Engineer: The starting design is a helical minibinder of 85 residues: GMSPFFKILLAFMLYYISRFKKQEGLMDERARRIYDRMVELARRLERERLSEEERWRIQNEFFELARELEERLQELRRERRRRQQ

Its target is human interleukin-37: VHTSPKVKNLNPKKFSIHDQDHKVLVLDSGNLIAVPDKNYIRPEIFFALASSLSSASAEKGSPILLGVSKGEFCLYCDKDKGQSHPSLQLKKEKLMKLAAQKESARRPFIFYRAQVGSWNMLESAAHPGWFICTSCNCNEPVGVTDKFENRKHIEFSFQPVCKAEMSPSEVSD

Computed backbone of the complex, before any changes:
Amino acid sequence: VHTSPKVKNLNPKKFSIHDQDHKVLVLDSGNLIAVPDKNYIRPEIFFALASSLSSASAEKGSPILLGVSKGEFCLYCDKDKGQSHPSLQLKKEKLMKLAAQKESARRPFIFYRAQVGSWNMLESAAHPGWFICTSCNCNEPVGVTDKFENRKHIEFSFQPVCKAEMSPSEVSD
Amino acid sequence: GMSPFFKILLAFMLYYISRFKKQEGLMDERARRIYDRMVELARRLERERLSEEERWRIQNEFFELARELEERLQELRRERRRRQQ
């Protein structure tokens, strides 16, 4: 038997994200892009919640949901109309509402977080083998890739945000 | 020395190997062969002097095998569940 999904901690973890090429992730006019990390840049604050899966896929890492824009938009991986490859997309969906949905509804929004030291890889649960990535170029969209060569960065550093710097929804540490 | 990128890559490869090893009791012979190949690729990256192209090929093959192993383990887990119903 499977009970309704439960979120054990309703306080999302808050962090900014940098890639291995010292670019920081920002939300620009509804698009998630990677830009050079300069002292005047205001990083996007990501909101992460643990989101259990009953399937064996959980062994790939910790399944999480990712929100941006104060948790009003969630990242998900799906195919665009007319495309053969999945893409990283943002959907207007409150993170906390999504977290309470059934597993089938949550799965397109779940990424497995694999963490080694300060580095993280984020693999789509809905599209195995596809990882969140940035290109080697500045100011380009954050995407997903199934190939590791050729100017894609899939390792990310998460920088926790102090509660004093943010006063919105709480965060789990 | 090995570039920081490849040190980070090796660390993730070992992370995946250790997580799959925790499921070795579920593995059939096909899954074991995939797992053993992944271990060999990590050993090569760690111990051999390889060109950049060879390192990229190892990276791609490793993660393709990881996807295949996960698919196989999912199949085996579903089979176990069906037998228990």
């Amino acid at each position: 038997v499977h009970t309704s999904p439960k979120v054990k901690n309703l306080n999302p973890k808050k962090f900014s994200i940098h890639d291995q090429d010292h670019k920081v992730l920002v939300l620009d006019s509804g698009n998630l892009i990677a830009v050079p990390d300069k002292n005047y840049i205001r990083p996007e604050i990501f909101f992460a919640l643990a989101s259990s899966l009953s399937s064996a896929s959980a062994e790939k890492g910790s399944p999480i949901l990712l929100g941006v824009s104060k948790g009003e938009f969630c990242l998900y991986c799906d195919k665009d109309k007319g495309q053969s490859h999945p893409s990283l997309q943002l959907k207007k969906e409150k993170l906390m509402k999504l977290a309470a949905q059934k597993e089938s509804a949550r799965r397109p929004f779940i990424f497995y977080r694999a963490q080694v030291g300060s580095w993280n890889m984020l693999e789509s649960a809905a599209h195995p083998g596809w990882f969140i990535c940035t290109s080697c170029n500045c100011n380009e969209p954050v995407g997903v890739t199934d190939k590791f060569e050729n100017r894609k960065h899939i390792e990310f550093s998460f920088q926790p945000v102090c509660k004093a710097e943010m006063s919105p929804s709480e965060v789990s540490d | 020395g090995m570039s920081p990128f490849f040190k980070i890559l090796l660390a993730f490869m070992l992370y995946y190997i250790s997580r799959f090893k925790k499921q070795e009791g579920l593995m059939d012979e096909r899954a074991r062969r995939i797992y053993d190949r992944m271990v060999e690729l990590a050993r090569r990256l760690e111990r051999e002097r390889l060109s950049e192209e060879e390192r990229w090929r190892i990276q791609n093959e490793f993660f393709e095998l990881a996807r295949e192993l996960e698919e196989r383990l999912q199949e085996l887990r579903r089979e176990r569940r069906r037998r228990q119903q």

How does the binder sit?

Analyst: Helix 1 lays F12 and Y15 against the target's strands around A114 and V116. Helix 3 sets F63 against target M121, F131 and F148, with binder W56 and N60 along the loop carrying F148. These structures and binding effects are all predictions, so experiments might show otherwise.

Engineer: Binder W56 rests on target E149, and binder Q74 hydrogen-bonds to target S57. What is your verdict on W56K with Q74Y?

Analyst: Unfavourable; predicted binding drops sharply. The variant has no reliable placement on the target, and I cannot separate the effects of the two changes.

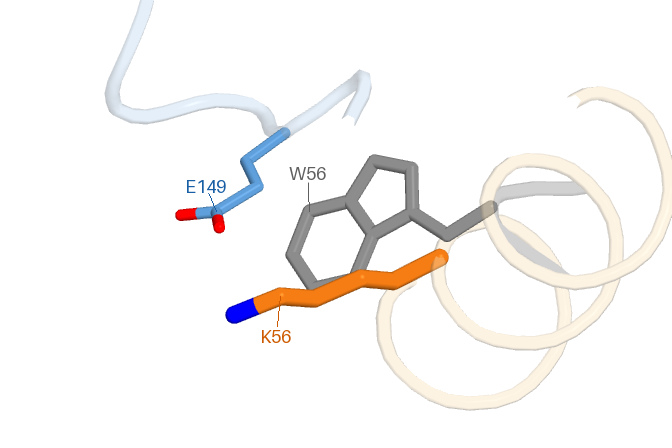
Binder change W56K beside target E149, with the old side chain gray, the new one orange and the target blue. Dashes in these pictures mark polar contacts in a single prediction; the discussion ignores those that don't recur across predictions.

Engineer: Binder N60 hydrogen-bonds to the backbone of target F148. Is N60D bad news for binding?

Analyst: Yes, the prediction is very bad news, with no settled pose. Aspartate is similar in size, but cannot donate a hydrogen bond and brings negative charge toward an acidic loop. Either could matter.

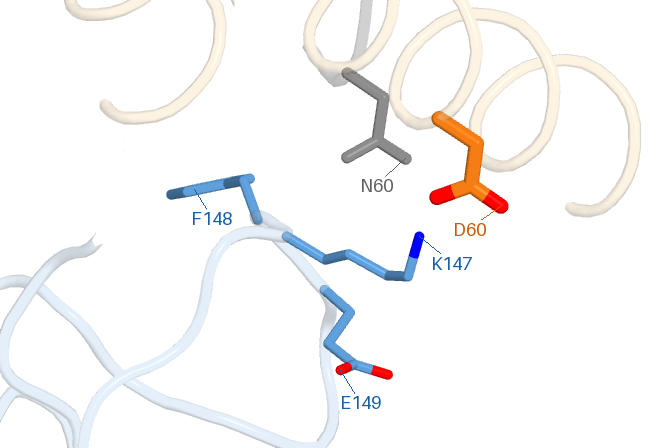
N60D with target K147, F148 and E149.

Engineer: Binder I8 touches target Q20, W119 and E155. Is the I8Y variant predicted to bind more strongly?

Analyst: No, it appears to bind far more weakly, and its position is uncertain. The tyrosine ring may be too bulky for the space isoleucine fills.

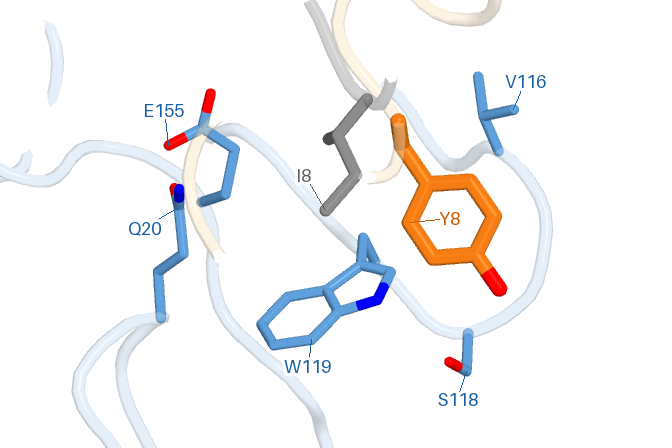
I8Y with target Q20, V116, W119 and E155.

Engineer: Binder N60 has that backbone bond, and binder R67 leans on target P128. How do you judge N60V with R67I?

Analyst: Unfavourable; computed binding falls a long way, and no convincing complex forms. Valine's side chain, like aspartate's, cannot donate the bond, although R67I may share the blame.

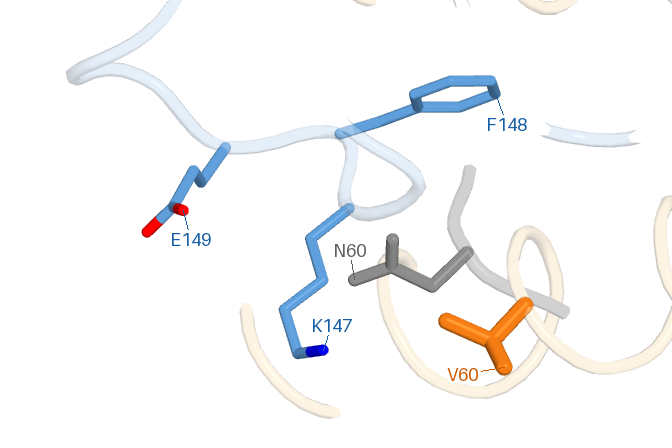
N60V with target K147, F148 and E149.

Engineer: Back to binder Q74 and its bond to target S57. Does Q74F hurt?

Analyst: No, it is predicted to be neither good nor bad, so the starting design remains the incumbent. The ring finds no lasting partner, while some helix 1 contacts rearrange. The bond to S57 looks dispensable, which casts suspicion on W56K in the earlier pair without proving it responsible.

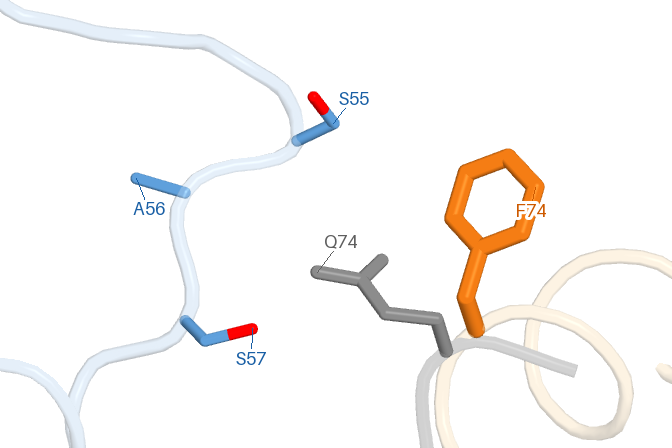
Q74F with target S55, A56 and S57.

Engineer: Binder E70, on helix 3, touches target K60 and sits near the like charge of target E59. Is E70Y expected to bind more strongly?

Analyst: Yes, it appears stronger and becomes the incumbent. Tyrosine lies against both E59 and K60, probably relieving repulsion while offering a broad surface to their side chains. Elsewhere, binder W56 gains contact with target F148, and binder R19 loses its bond to the E59 backbone.

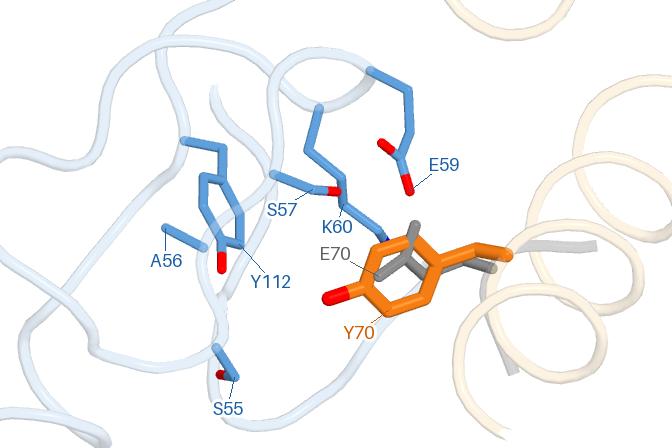
E70Y with target S57, E59, K60 and Y112.

Engineer: Binder F12 nestles among target A114, Q115, V116, W119, N120, M121 and E155, while binder Y15 also covers A114 and V116. What is the verdict on F12M with Y15M?

Analyst: Unfavourable; modelled binding goes down steeply, with no dependable pose. Flexible methionines may replace the flat rings poorly on these strands, but neither change is isolated.

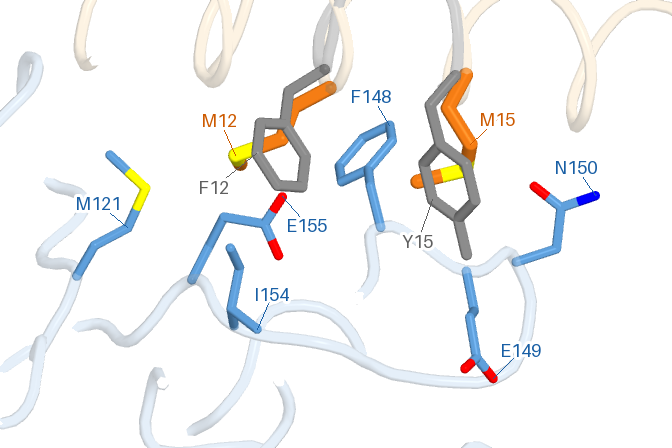
F12M and Y15M, with the old binder laid onto the new pose, near target M121, F148, I154 and E155.

Engineer: Next to binder Y15, R19 touches target A58 and E59 and bonds to the A58 backbone. Is Y15Q with R19K bad news?

Analyst: Yes, predicted binding is far worse, and the binder's placement is unresolved. Glutamine gives up the ring, while lysine keeps the charge without arginine's branched hydrogen-bonding group. Either loss could be responsible.

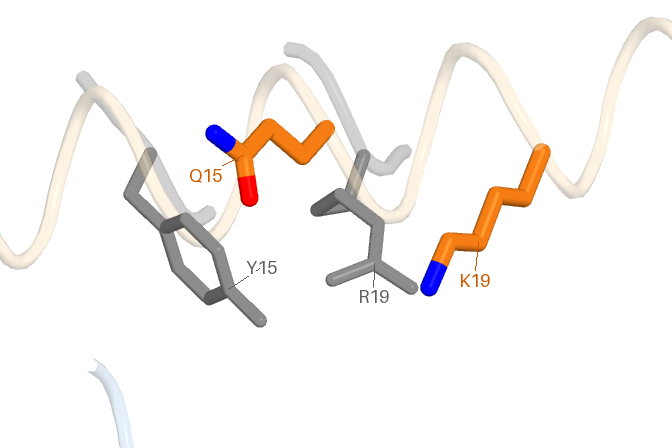
Y15Q and R19K, with the old binder laid onto the new pose and no target residue near enough to draw.

Engineer: Is Y15W alone, at that contact with target A114 and V116, predicted to strengthen binding?

Analyst: No, it appears much weaker, with no trustworthy pose. Being aromatic is apparently not enough, and the larger indole may not fit.

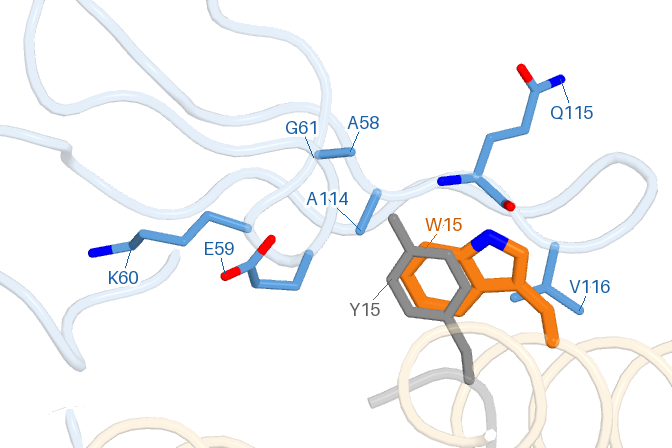
Y15W with target E59, K60, A114 and V116.

Engineer: Binder F5, early in helix 1, rests on target Q20, and binder Y15 still meets target A114 and V116. What verdict does F5K with Y15F get?

Analyst: Favourable; predicted binding goes up, and both join E70Y in the incumbent. Binder K5 keeps the Q20 contact, bonds to the backbone of target K152 and forms a salt bridge with target E155. Binder F15 keeps tyrosine's partners.

The pose shifts, bringing binder L9 and M13 onto target F148, while binder W56 and Q59 lose their packing there and N60 its bond. Lysine's polar contacts may help, as may removing a hydroxyl beside a nonpolar patch, but the credit belongs to the pair.

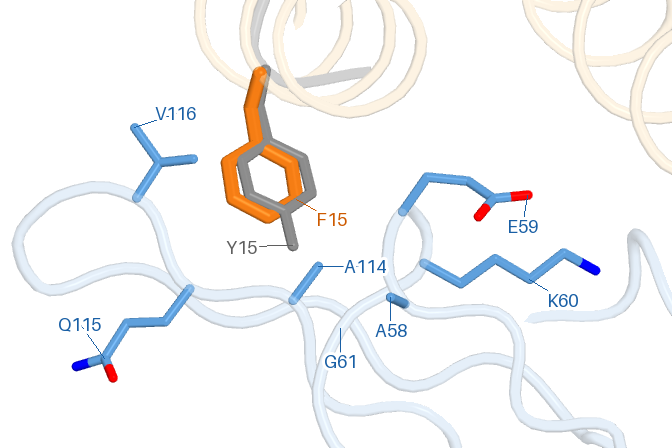
Y15F with target E59, K60, A114 and V116.

Engineer: Binder Y35, on helix 2, has no consistent contact with the target. Is Y35F bad for binding?

Analyst: No, the prediction is neither good nor bad, and the change is not kept. Some contacts move elsewhere, but phenylalanine also stays off the target, which probably explains the result.

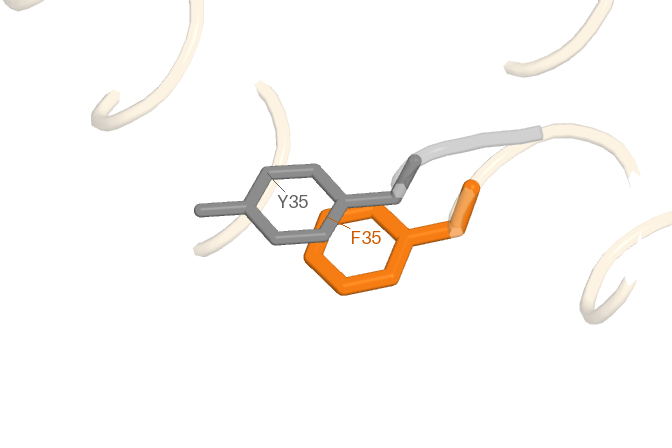
Y35F, with no target residue near enough to draw.

Engineer: Binder A66 now touches target F148. Binder R67 lies against target D146 and F148 and bonds to the backbones of G129 and D146. Is A66L with R67H predicted to bind more strongly?

Analyst: No, it appears comparable, so the incumbent stays. In a shifted pose, leucine meets target K60. Histidine touches target P128 and G129 and bonds to K60, E123 and the G129 backbone. The new contacts may simply offset those lost.

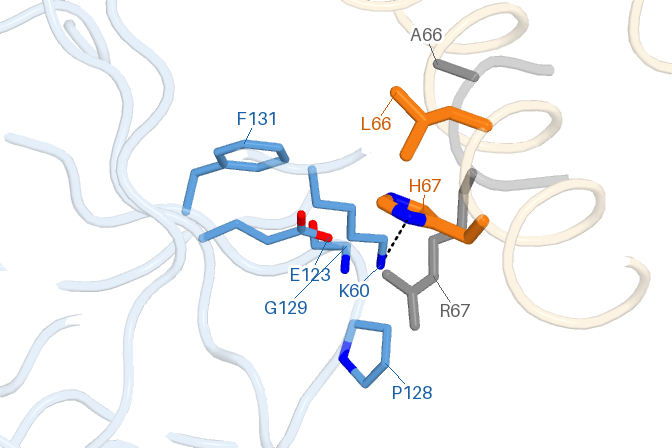
R67H and A66L, with the old binder laid onto the new pose, near target K60, E123, P128 and G129.

Engineer: With binder A66 still against target F148, what is your verdict on A66Y?

Analyst: Favourable; computed binding rises, making this the incumbent. Tyrosine touches target E123 and hydrogen-bonds to it. The pose shifts, and binder W56 meets target F148 and E149 again, while binder K5 loses its salt bridge and gains a bond to target H153. A long side chain with a polar tip seems to suit E123, though the repositioning may also contribute.

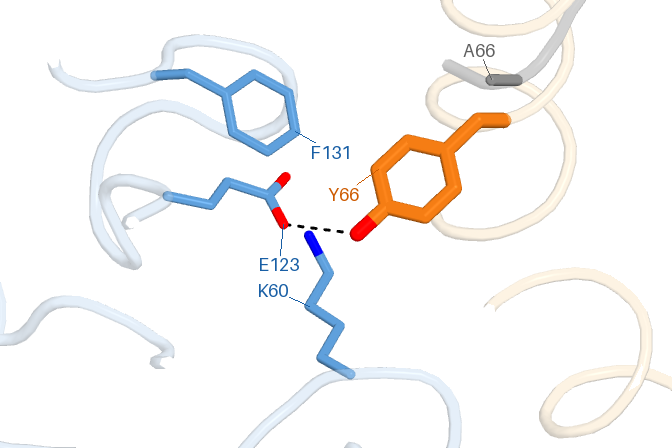
A66Y, with the old binder laid onto the new pose, near target K60, E123 and F131.

Engineer: Binder W56 now spans target F148, E149 and N150. Is W56L bad news?

Analyst: No, it is predicted to make little difference, and tryptophan stays. Leucine still reaches F148 and E149, so a smaller hydrophobic side chain seems sufficient here.

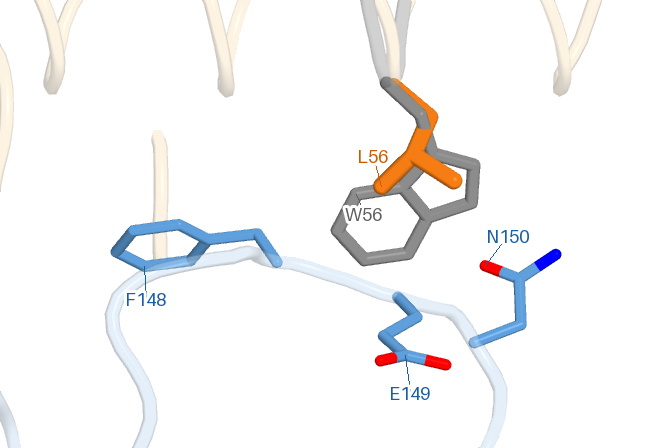
W56L with target F148, E149 and N150.

Engineer: Which design ranks best overall?

Analyst: The variant carrying F5K, Y15F, A66Y and E70Y, which has a confidently modelled interface and is predicted to bind far better than the start: GMSPKFKILLAFMLFYISRFKKQEGLMDERARRIYDRMVELARRLERERLSEEERWRIQNEFFELYRELYERLQELRRERRRRQQ

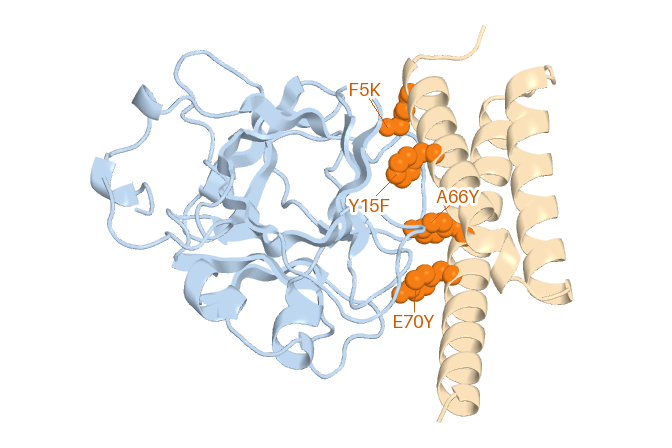
The whole final complex, with the target pale blue, the binder pale orange and the side chains that differ from the start as orange spheres.

Engineer: What does this target want from a binder?

Analyst: The predictions favour a close-fitting nonpolar centre. Binder I8, F12 and F15 cover the target strands around A114, V116 and W119, and binder F63, never varied, meets target M121, F131 and F148.

Around that centre, they favour tyrosine at binder position 66 for target E123, and at 70 for target E59 and K60. Binder K5, favoured together with F15, reaches target K152 and H153. Along the target's F148 loop, binder position 60 does best as asparagine, while 56 accepts tryptophan or leucine. Phenylalanine at binder 35 or 74 makes little difference.

The predictions argue against acidic side chains at binder 60 and 70, tyrosine at 8 and tryptophan at 15. They also disfavour W56K with Q74Y, N60V with R67I, F12M with Y15M, and Y15Q with R19K, though those warnings apply only to the pairs.